# Nanobody variants against a cyanobacterial DUF4332 protein

The target is a DUF4332 domain-containing protein from Cyanobacteriota: MTDDRPMTVEFLQPEEAAQVNAALLSSQEKFLVRVTIYGLRSLRQISEETGLKIEAITPDLVASWIQRDPSIHQQVEVDANFATFFSNLVVSSIQPLRQISEENNTAISELTVEQVIAWYERQAKRRVEQK

The starting nanobody, numbered sequentially along its chain, is: EVQLVESGGGVVQPGGSLRLSCAASGFIDVKYLQYWYRQAAGIERELIASINDDGSTKYVDSVKGRFTISRDNSENTMYLQMNSLRAEDTGLYYCASYILLEPDNGLLTLYWGQGTLVTVSS

Modelled complex:
Amino acid sequence: MTDDRPMTVEFLQPEEAAQVNAALLSSQEKFLVRVTIYGLRSLRQISEETGLKIEAITPDLVASWIQRDPSIHQQVEVDANFATFFSNLVVSSIQPLRQISEENNTAISELTVEQVIAWYERQAKRRVEQK
Amino acid sequence: EVQLVESGGGVVQPGGSLRLSCAASGFIDVKYLQYWYRQAAGIERELIASINDDGSTKYVDSVKGRFTISRDNSENTMYLQMNSLRAEDTGLYYCASYILLEPDNGLLTLYWGQGTLVTVSS
């Protein structure tokens, strides 16, 4: 490695990233939204490739898929430990995606970025109000 | 700006112990995946240990049972306890961390330290 300057990881398309940046969310919440949006695309494609229901997709399958994803591979530092870390986060996004799907009466595969962001904004508001 | 600073390196006899520290400074919201790497002269950096934000750890086989990664989130410091040191453990030890900054837009950024030298020599 010839350059140890900080390297920012962006795995969303520019339009998606702009929507997240505009959300009324903390930095941590915005990161979780980014992971959930990535999950929206990645889990759907894995489901189509494998025939598994989204709920049955494992971190190993996600790690394998991430290694083929150009949006992540532009980052020199994608190693097996990062792939494991990130795949566990993507699989953990299945629970939010189920709740968003139920609340919008919309299949996970049909959810929009806007629906994901709105849900996270509502959860953030509920946490503040329940205090 | 975020800085990672390693310390605790030095010269030690085979079979000895050292504890390395990686102190993080700057405005940090969350540290996610944190690493220790080492690099012998003329060789590529080798990942040796990792710790996730939930505390789970991984090690390469060559250090398993001898090295322990840990952290103290209240001090923004990560540690590597190195026991039963061997000559092949000699090298420059780097910490690296995926960090989420306030008030960042939820972007994960990988930071590197400058390295601390460990020499295992009789």

All structures and outcomes here are computed predictions, untested by experiment.

## CDR1 and CDR3 against the target's helices

Design 1. What do L33W in CDR1 and G106L in CDR3 do to the starting nanobody?

Prediction: They cause a large predicted loss and are dropped. Originally, L33 rests against target N81 and F82, and the G106 backbone hydrogen-bonds to target S27. The variant cannot be placed reliably on the target. Both mutations add bulk, so crowding is plausible, but their effects cannot be separated.

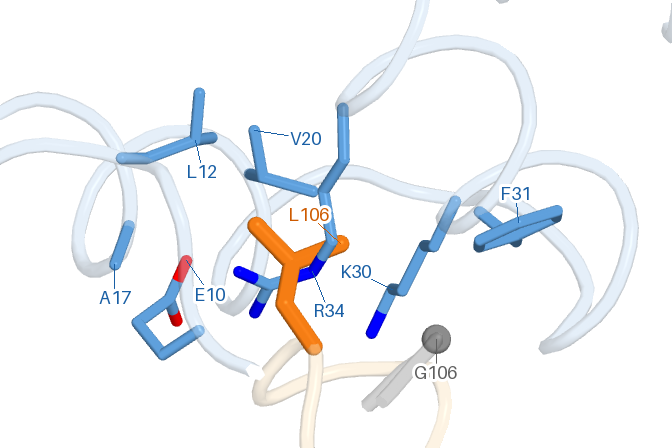
G106L, with the variant laid onto the earlier pose, shows the old residue in gray, the new in orange and target residues, including K30, F31 and R34, in blue. The close-ups each come from a single predicted structure, whose polar contacts are dashed; the text goes by what most predictions agree on, which may be fewer bonds.

Design 2. How does the starting nanobody fare with L100V and D104N in CDR3?

Prediction: The variant comes out ahead and becomes the best design so far. The shorter V100 keeps the hydrophobic contact with target F31 and trades target Q28 for S27. Position 104 only grazes S27 before and after, while binder N105 gains a backbone hydrogen bond to it. Either mutation could be responsible.

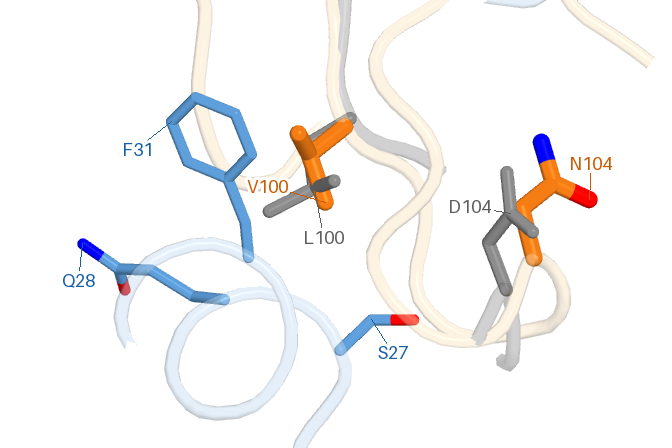
L100V and D104N appear with target S27, Q28 and F31.

Design 3. What follows from adding K31I in CDR1?

Prediction: This design is predicted to bind better, and I31 is carried forward. Neither lysine nor isoleucine touches the target steadily, but nearby binder D29 now lies against target Q28 and hydrogen-bonds to its backbone. The benefit may be indirect, through the shape of CDR1.

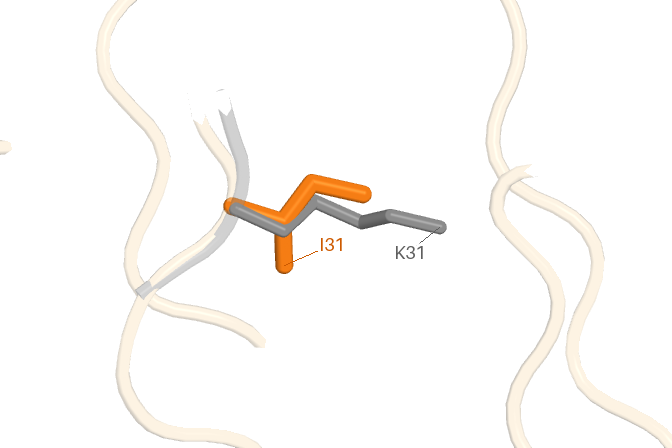
K31I is shown with no target residue close enough to draw.

Design 4. What happens with E102Q and L108D in CDR3?

Prediction: The pair falls far behind the best design so far and is discarded. E102 only brushes target S27, whereas L108 sits against target F31 and F85 and pairs its backbone with target V9. No dependable pose emerges for the variant. Placing a charge against aromatic rings is the likelier cause, though L108D is not tested alone.

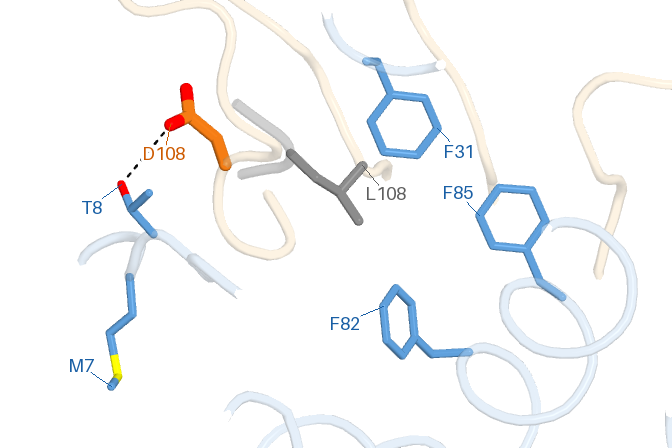
L108D is drawn with target M7, T8, F31, F82 and F85.

Design 5. Does the reversal N104D change anything?

Prediction: The result is about level, and N104 stays. Either side chain just skims target S27, and binder L107 loses contact with target E10 at no evident cost. This suggests that L100V supplies the gain in design 2.

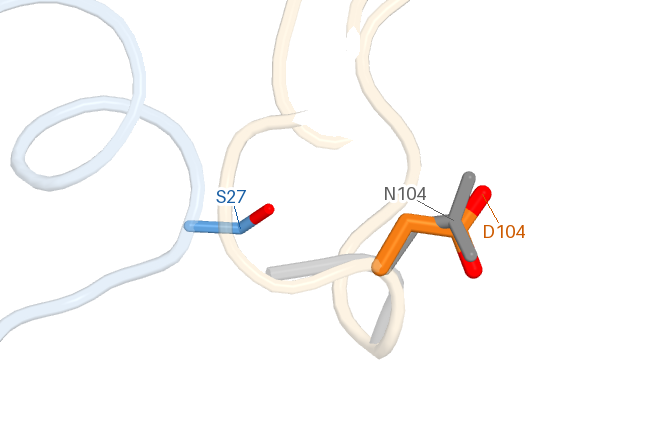
N104D appears beside target S27.

Design 6. How does D29G in CDR1 compare?

Prediction: It roughly ties in silico, so D29 remains. Glycine gives up the hydrogen bond to the target Q28 backbone, and binder L33 leaves target N81. However, binder Y32 and the V100 backbone gain hydrogen bonds to Q28, and binder K58 meets target T84, which may compensate.

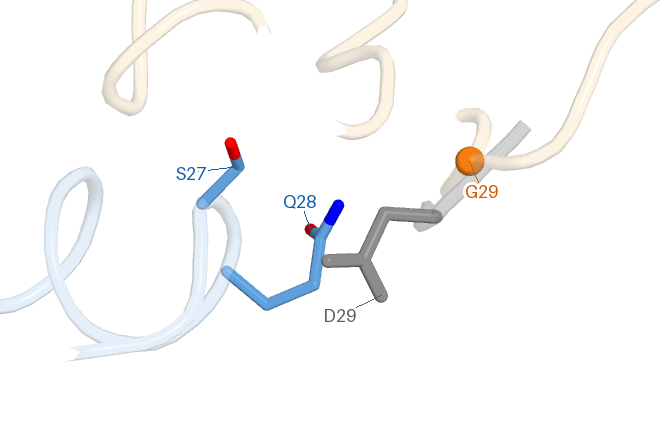
D29G is shown with target S27 and Q28.

## CDR2 and the CDR3 stretch along the target's N-terminus

Design 7. What is the effect of K58N in CDR2 with G106T in CDR3?

Prediction: The design underperforms badly in silico, and neither mutation is kept. N58 largely loses the lysine's contact with target N81. T106 replaces glycine's backbone bond to target S27 with packing against S27 and K30 and a hydrogen bond to R34. Meanwhile, binder N105 loses its contact with target N21 and its bond to K30. That disturbance may matter, but K58N could contribute too.

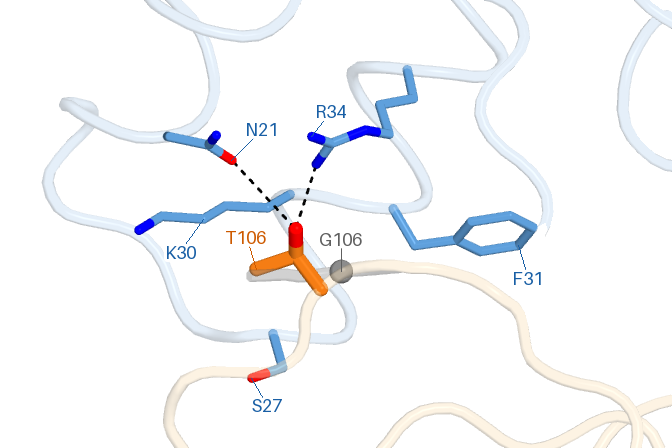
G106T is drawn among target N21, S27, K30, F31 and R34.

Design 8. Where do V30L in CDR1 and T109I in CDR3 leave the nanobody?

Prediction: It comes out behind, and both are set aside. Position 30 touches target Q28 either way. T109 lies along target P6 and T8 and hydrogen-bonds to T8, while isoleucine, lacking a hydroxyl, keeps only P6. Losing that bond is a plausible, unisolated cause, despite new contacts from binder Y98 and L108 to target V9.

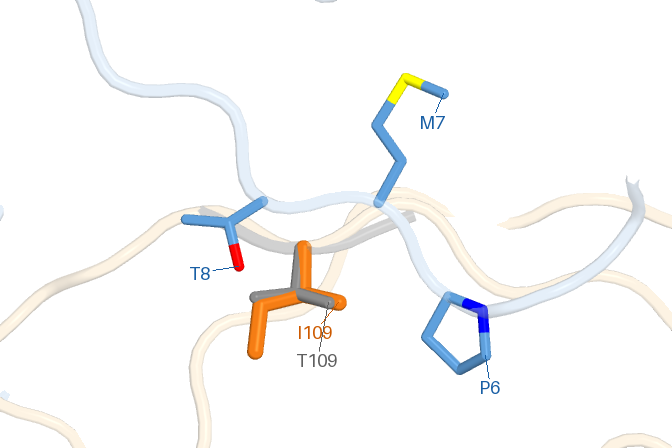
T109I appears with target P6, M7 and T8.

Design 9. What does S50N in CDR2 do?

Prediction: Little changes, and S50 stays. Serine and asparagine both touch target N81 and hydrogen-bond to it, so either small polar side chain seems to serve.

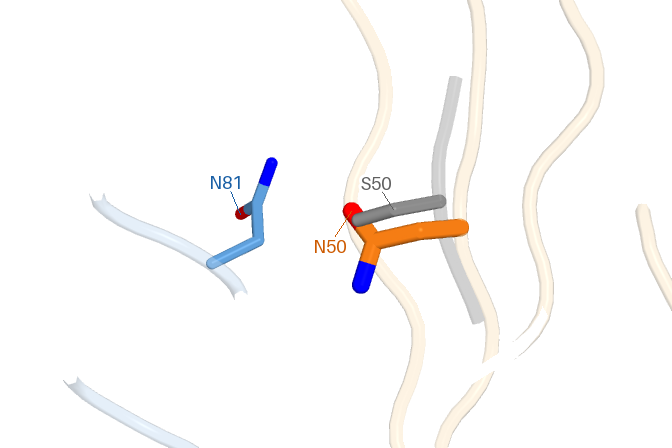
S50N is shown beside target N81.

Design 10. How does L110K in CDR3 fare?

Prediction: It is on a par with the best design so far, which keeps L110. Both residues form a main-chain hydrogen bond with the backbone of target M7. That bond needs no particular side chain, which probably explains why a charge is tolerated.

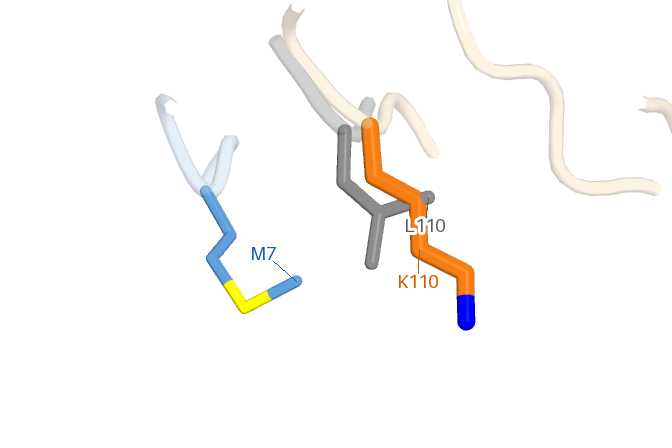
L110K is drawn next to target M7.

## The CDR3 tip and the CDR1 face

Design 11. What happens with G106K alone?

Prediction: Binding is predicted to be much worse, so glycine stays. Lysine loses the backbone bond to target S27 and hardly reaches that residue. Binder D29, R45 and N105 also lose packing against target Q28, T2 and N21, respectively, suggesting that the long side chain shifts the whole nanobody.

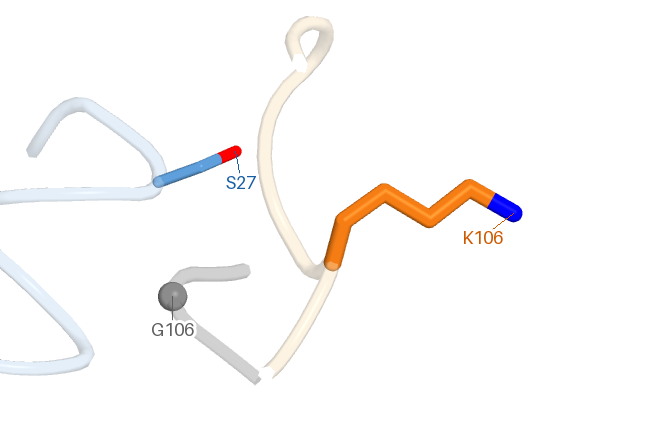
G106K is shown near target S27, with the old binder laid onto the new pose.

Design 12. And with the opposite charge, G106D?

Prediction: This too is a large predicted loss and is rejected. Aspartate presses against target S27, K30 and R34 and forms a salt bridge with R34. Yet the backbone bond to S27 disappears, and binder N105 loses its hold on target N21, K30 and R34. Complementary charge apparently cannot repay the disruption of the loop.

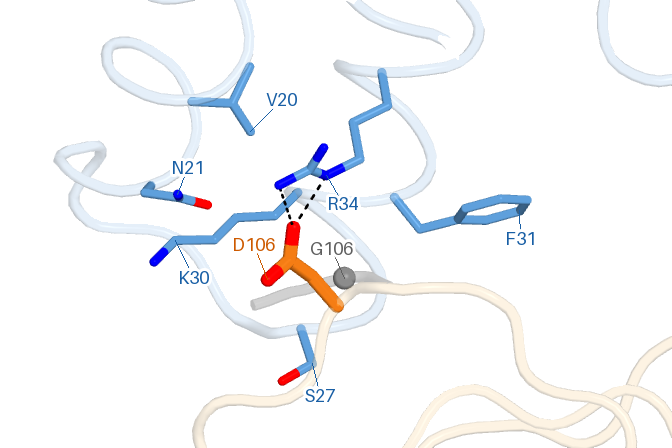
G106D appears among target V20, N21, S27, K30, F31 and R34.

Design 13. How does L33I in CDR1 compare?

Prediction: It underperforms in silico, and L33 is retained. Leucine reaches target N81, F82 and F85, while isoleucine misses F82. Binder R45 also loses target T2. The two side chains are equal in size, so branching nearer the backbone probably fits this aromatic patch less well.

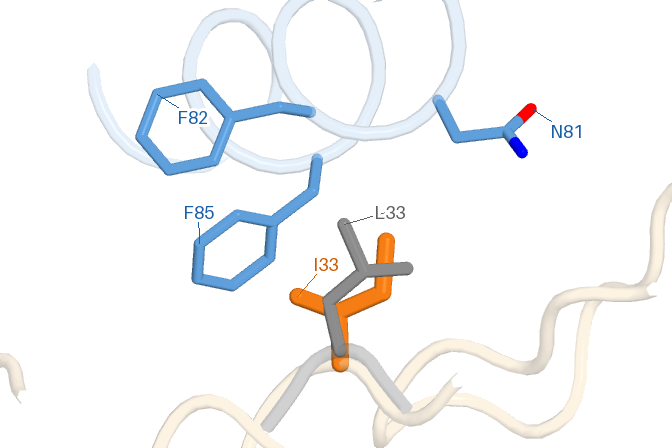
L33I is drawn with target N81, F82 and F85.

Design 14. What does G106A in CDR3 do?

Prediction: Alanine comes out behind, though less so than lysine or aspartate, and is not kept. It contacts target S27 and K30, but the backbone bond to S27 goes, as does the bond from binder N105 to K30. Even a methyl group seems too much, whether through lack of room or because the loop needs glycine's backbone freedom.

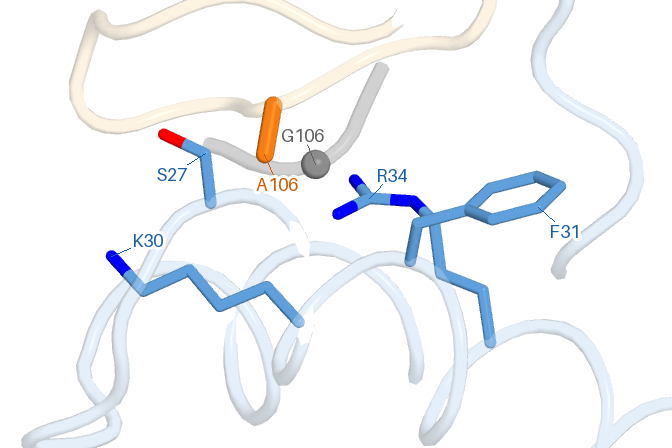
G106A is shown with target S27, K30, F31 and R34.

Design 15. What does P103G in CDR3 do?

Prediction: It outperforms the best design so far in silico and takes its place. Proline has no steady target contact, glycine only grazes target S27, and binder L107 loses target E10. These contacts do not explain the gain. A more flexible loop may settle more easily.

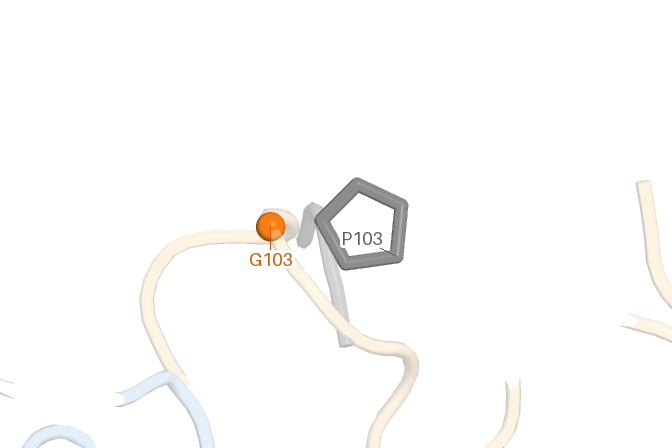
P103G appears without target residues, none being close enough to draw.

Design 16. How do V30I and L33G fare together in CDR1?

Prediction: The pair is predicted to bind worse and is dropped. I30 still meets target Q28, but G33 abandons target N81 and F82 and scarcely reaches F85. Binder Y35 and S50 lose hydrogen bonds to target D79 and N81, while binder Y32, Y35 and Y37 find new contacts. Removing leucine's hydrophobic packing is the likely cost, although V30I may share it.

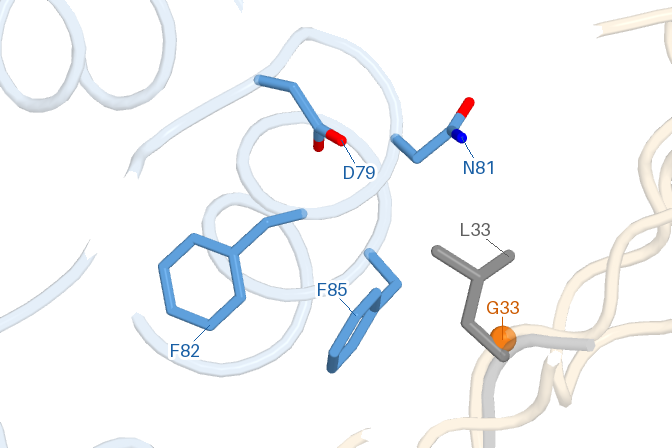
L33G is drawn with target D79, N81, F82 and F85.

Design 17. What is the effect of Y35R in CDR1?

Prediction: The outcome is essentially unchanged, and Y35 remains. Tyrosine leans on target D79 and hydrogen-bonds to it, whereas arginine forms a salt bridge with D79 and a hydrogen bond to target N81. Binder L47 replaces L33 against N81. One polar arrangement appears to be worth about as much as the other.

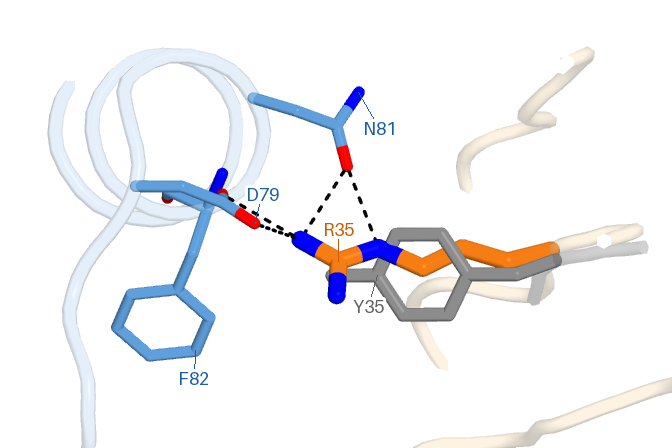
Y35R is shown with target D79, N81 and F82.

Design 18. What happens with D29N in CDR1 and L110W in CDR3?

Prediction: They bring a predicted loss, and neither is adopted. N29 keeps the bond to the target Q28 backbone and adds contact with S27, while W110 keeps the backbone pairing with target M7. Elsewhere, binder G103 gains a backbone bond to S27 as G106 loses its own, and L107 regains target E10. Binder L33 and L108 lose target N81 and F82, respectively. These shifts may explain the loss, but cannot be assigned to either mutation.

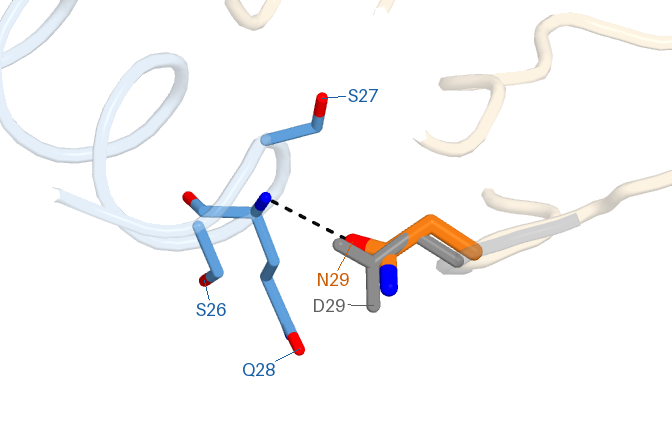
D29N appears beside target S26, S27 and Q28.

## The whole interface

Design 15 is the best overall. It carries K31I, L100V, P103G and D104N and is predicted to bind far better than the starting nanobody, with a confidently modelled interface.

Its sequence is: EVQLVESGGGVVQPGGSLRLSCAASGFIDVIYLQYWYRQAAGIERELIASINDDGSTKYVDSVKGRFTISRDNSENTMYLQMNSLRAEDTGLYYCASYIVLEGNNGLLTLYWGQGTLVTVSS

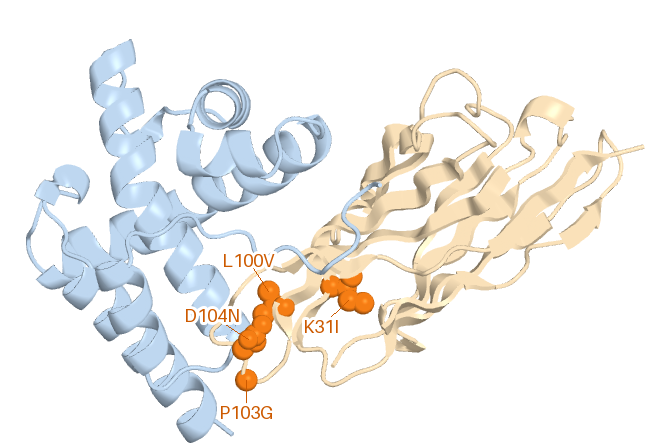
The final complex shows the target in pale blue and the binder in pale orange, with side chains that differ from the start as orange spheres.

The predictions favor hydrophobic side chains over target F31, F82 and F85, supplied by binder Y32, L33, Y98, V100 and L108. Shape matters, with leucine preferred to isoleucine at 33 and valine probably preferred to leucine at 100. Along the target's N-terminal loop, binder 108 and 110 pair backbones with V9 and M7, binder T109 hydrogen-bonds to T8, and framework R45 forms a salt bridge with D4.

In CDR3, they favor glycine at 106, which bonds to target S27 and appears to let N105 reach target N21, K30 and R34. Glycine at 103 and isoleucine at 31 of the binder also help, despite little direct contact. Binder positions 29, 35, 50, 104 and 110 each tolerate the single mutation tried there.

The clearest thing to avoid is a side chain at binder 106, even one that adds a salt bridge. On weaker evidence from paired mutations, the predictions also disfavor a charge at 108, loss of the hydroxyl at 109, and a much larger or smaller residue at 33.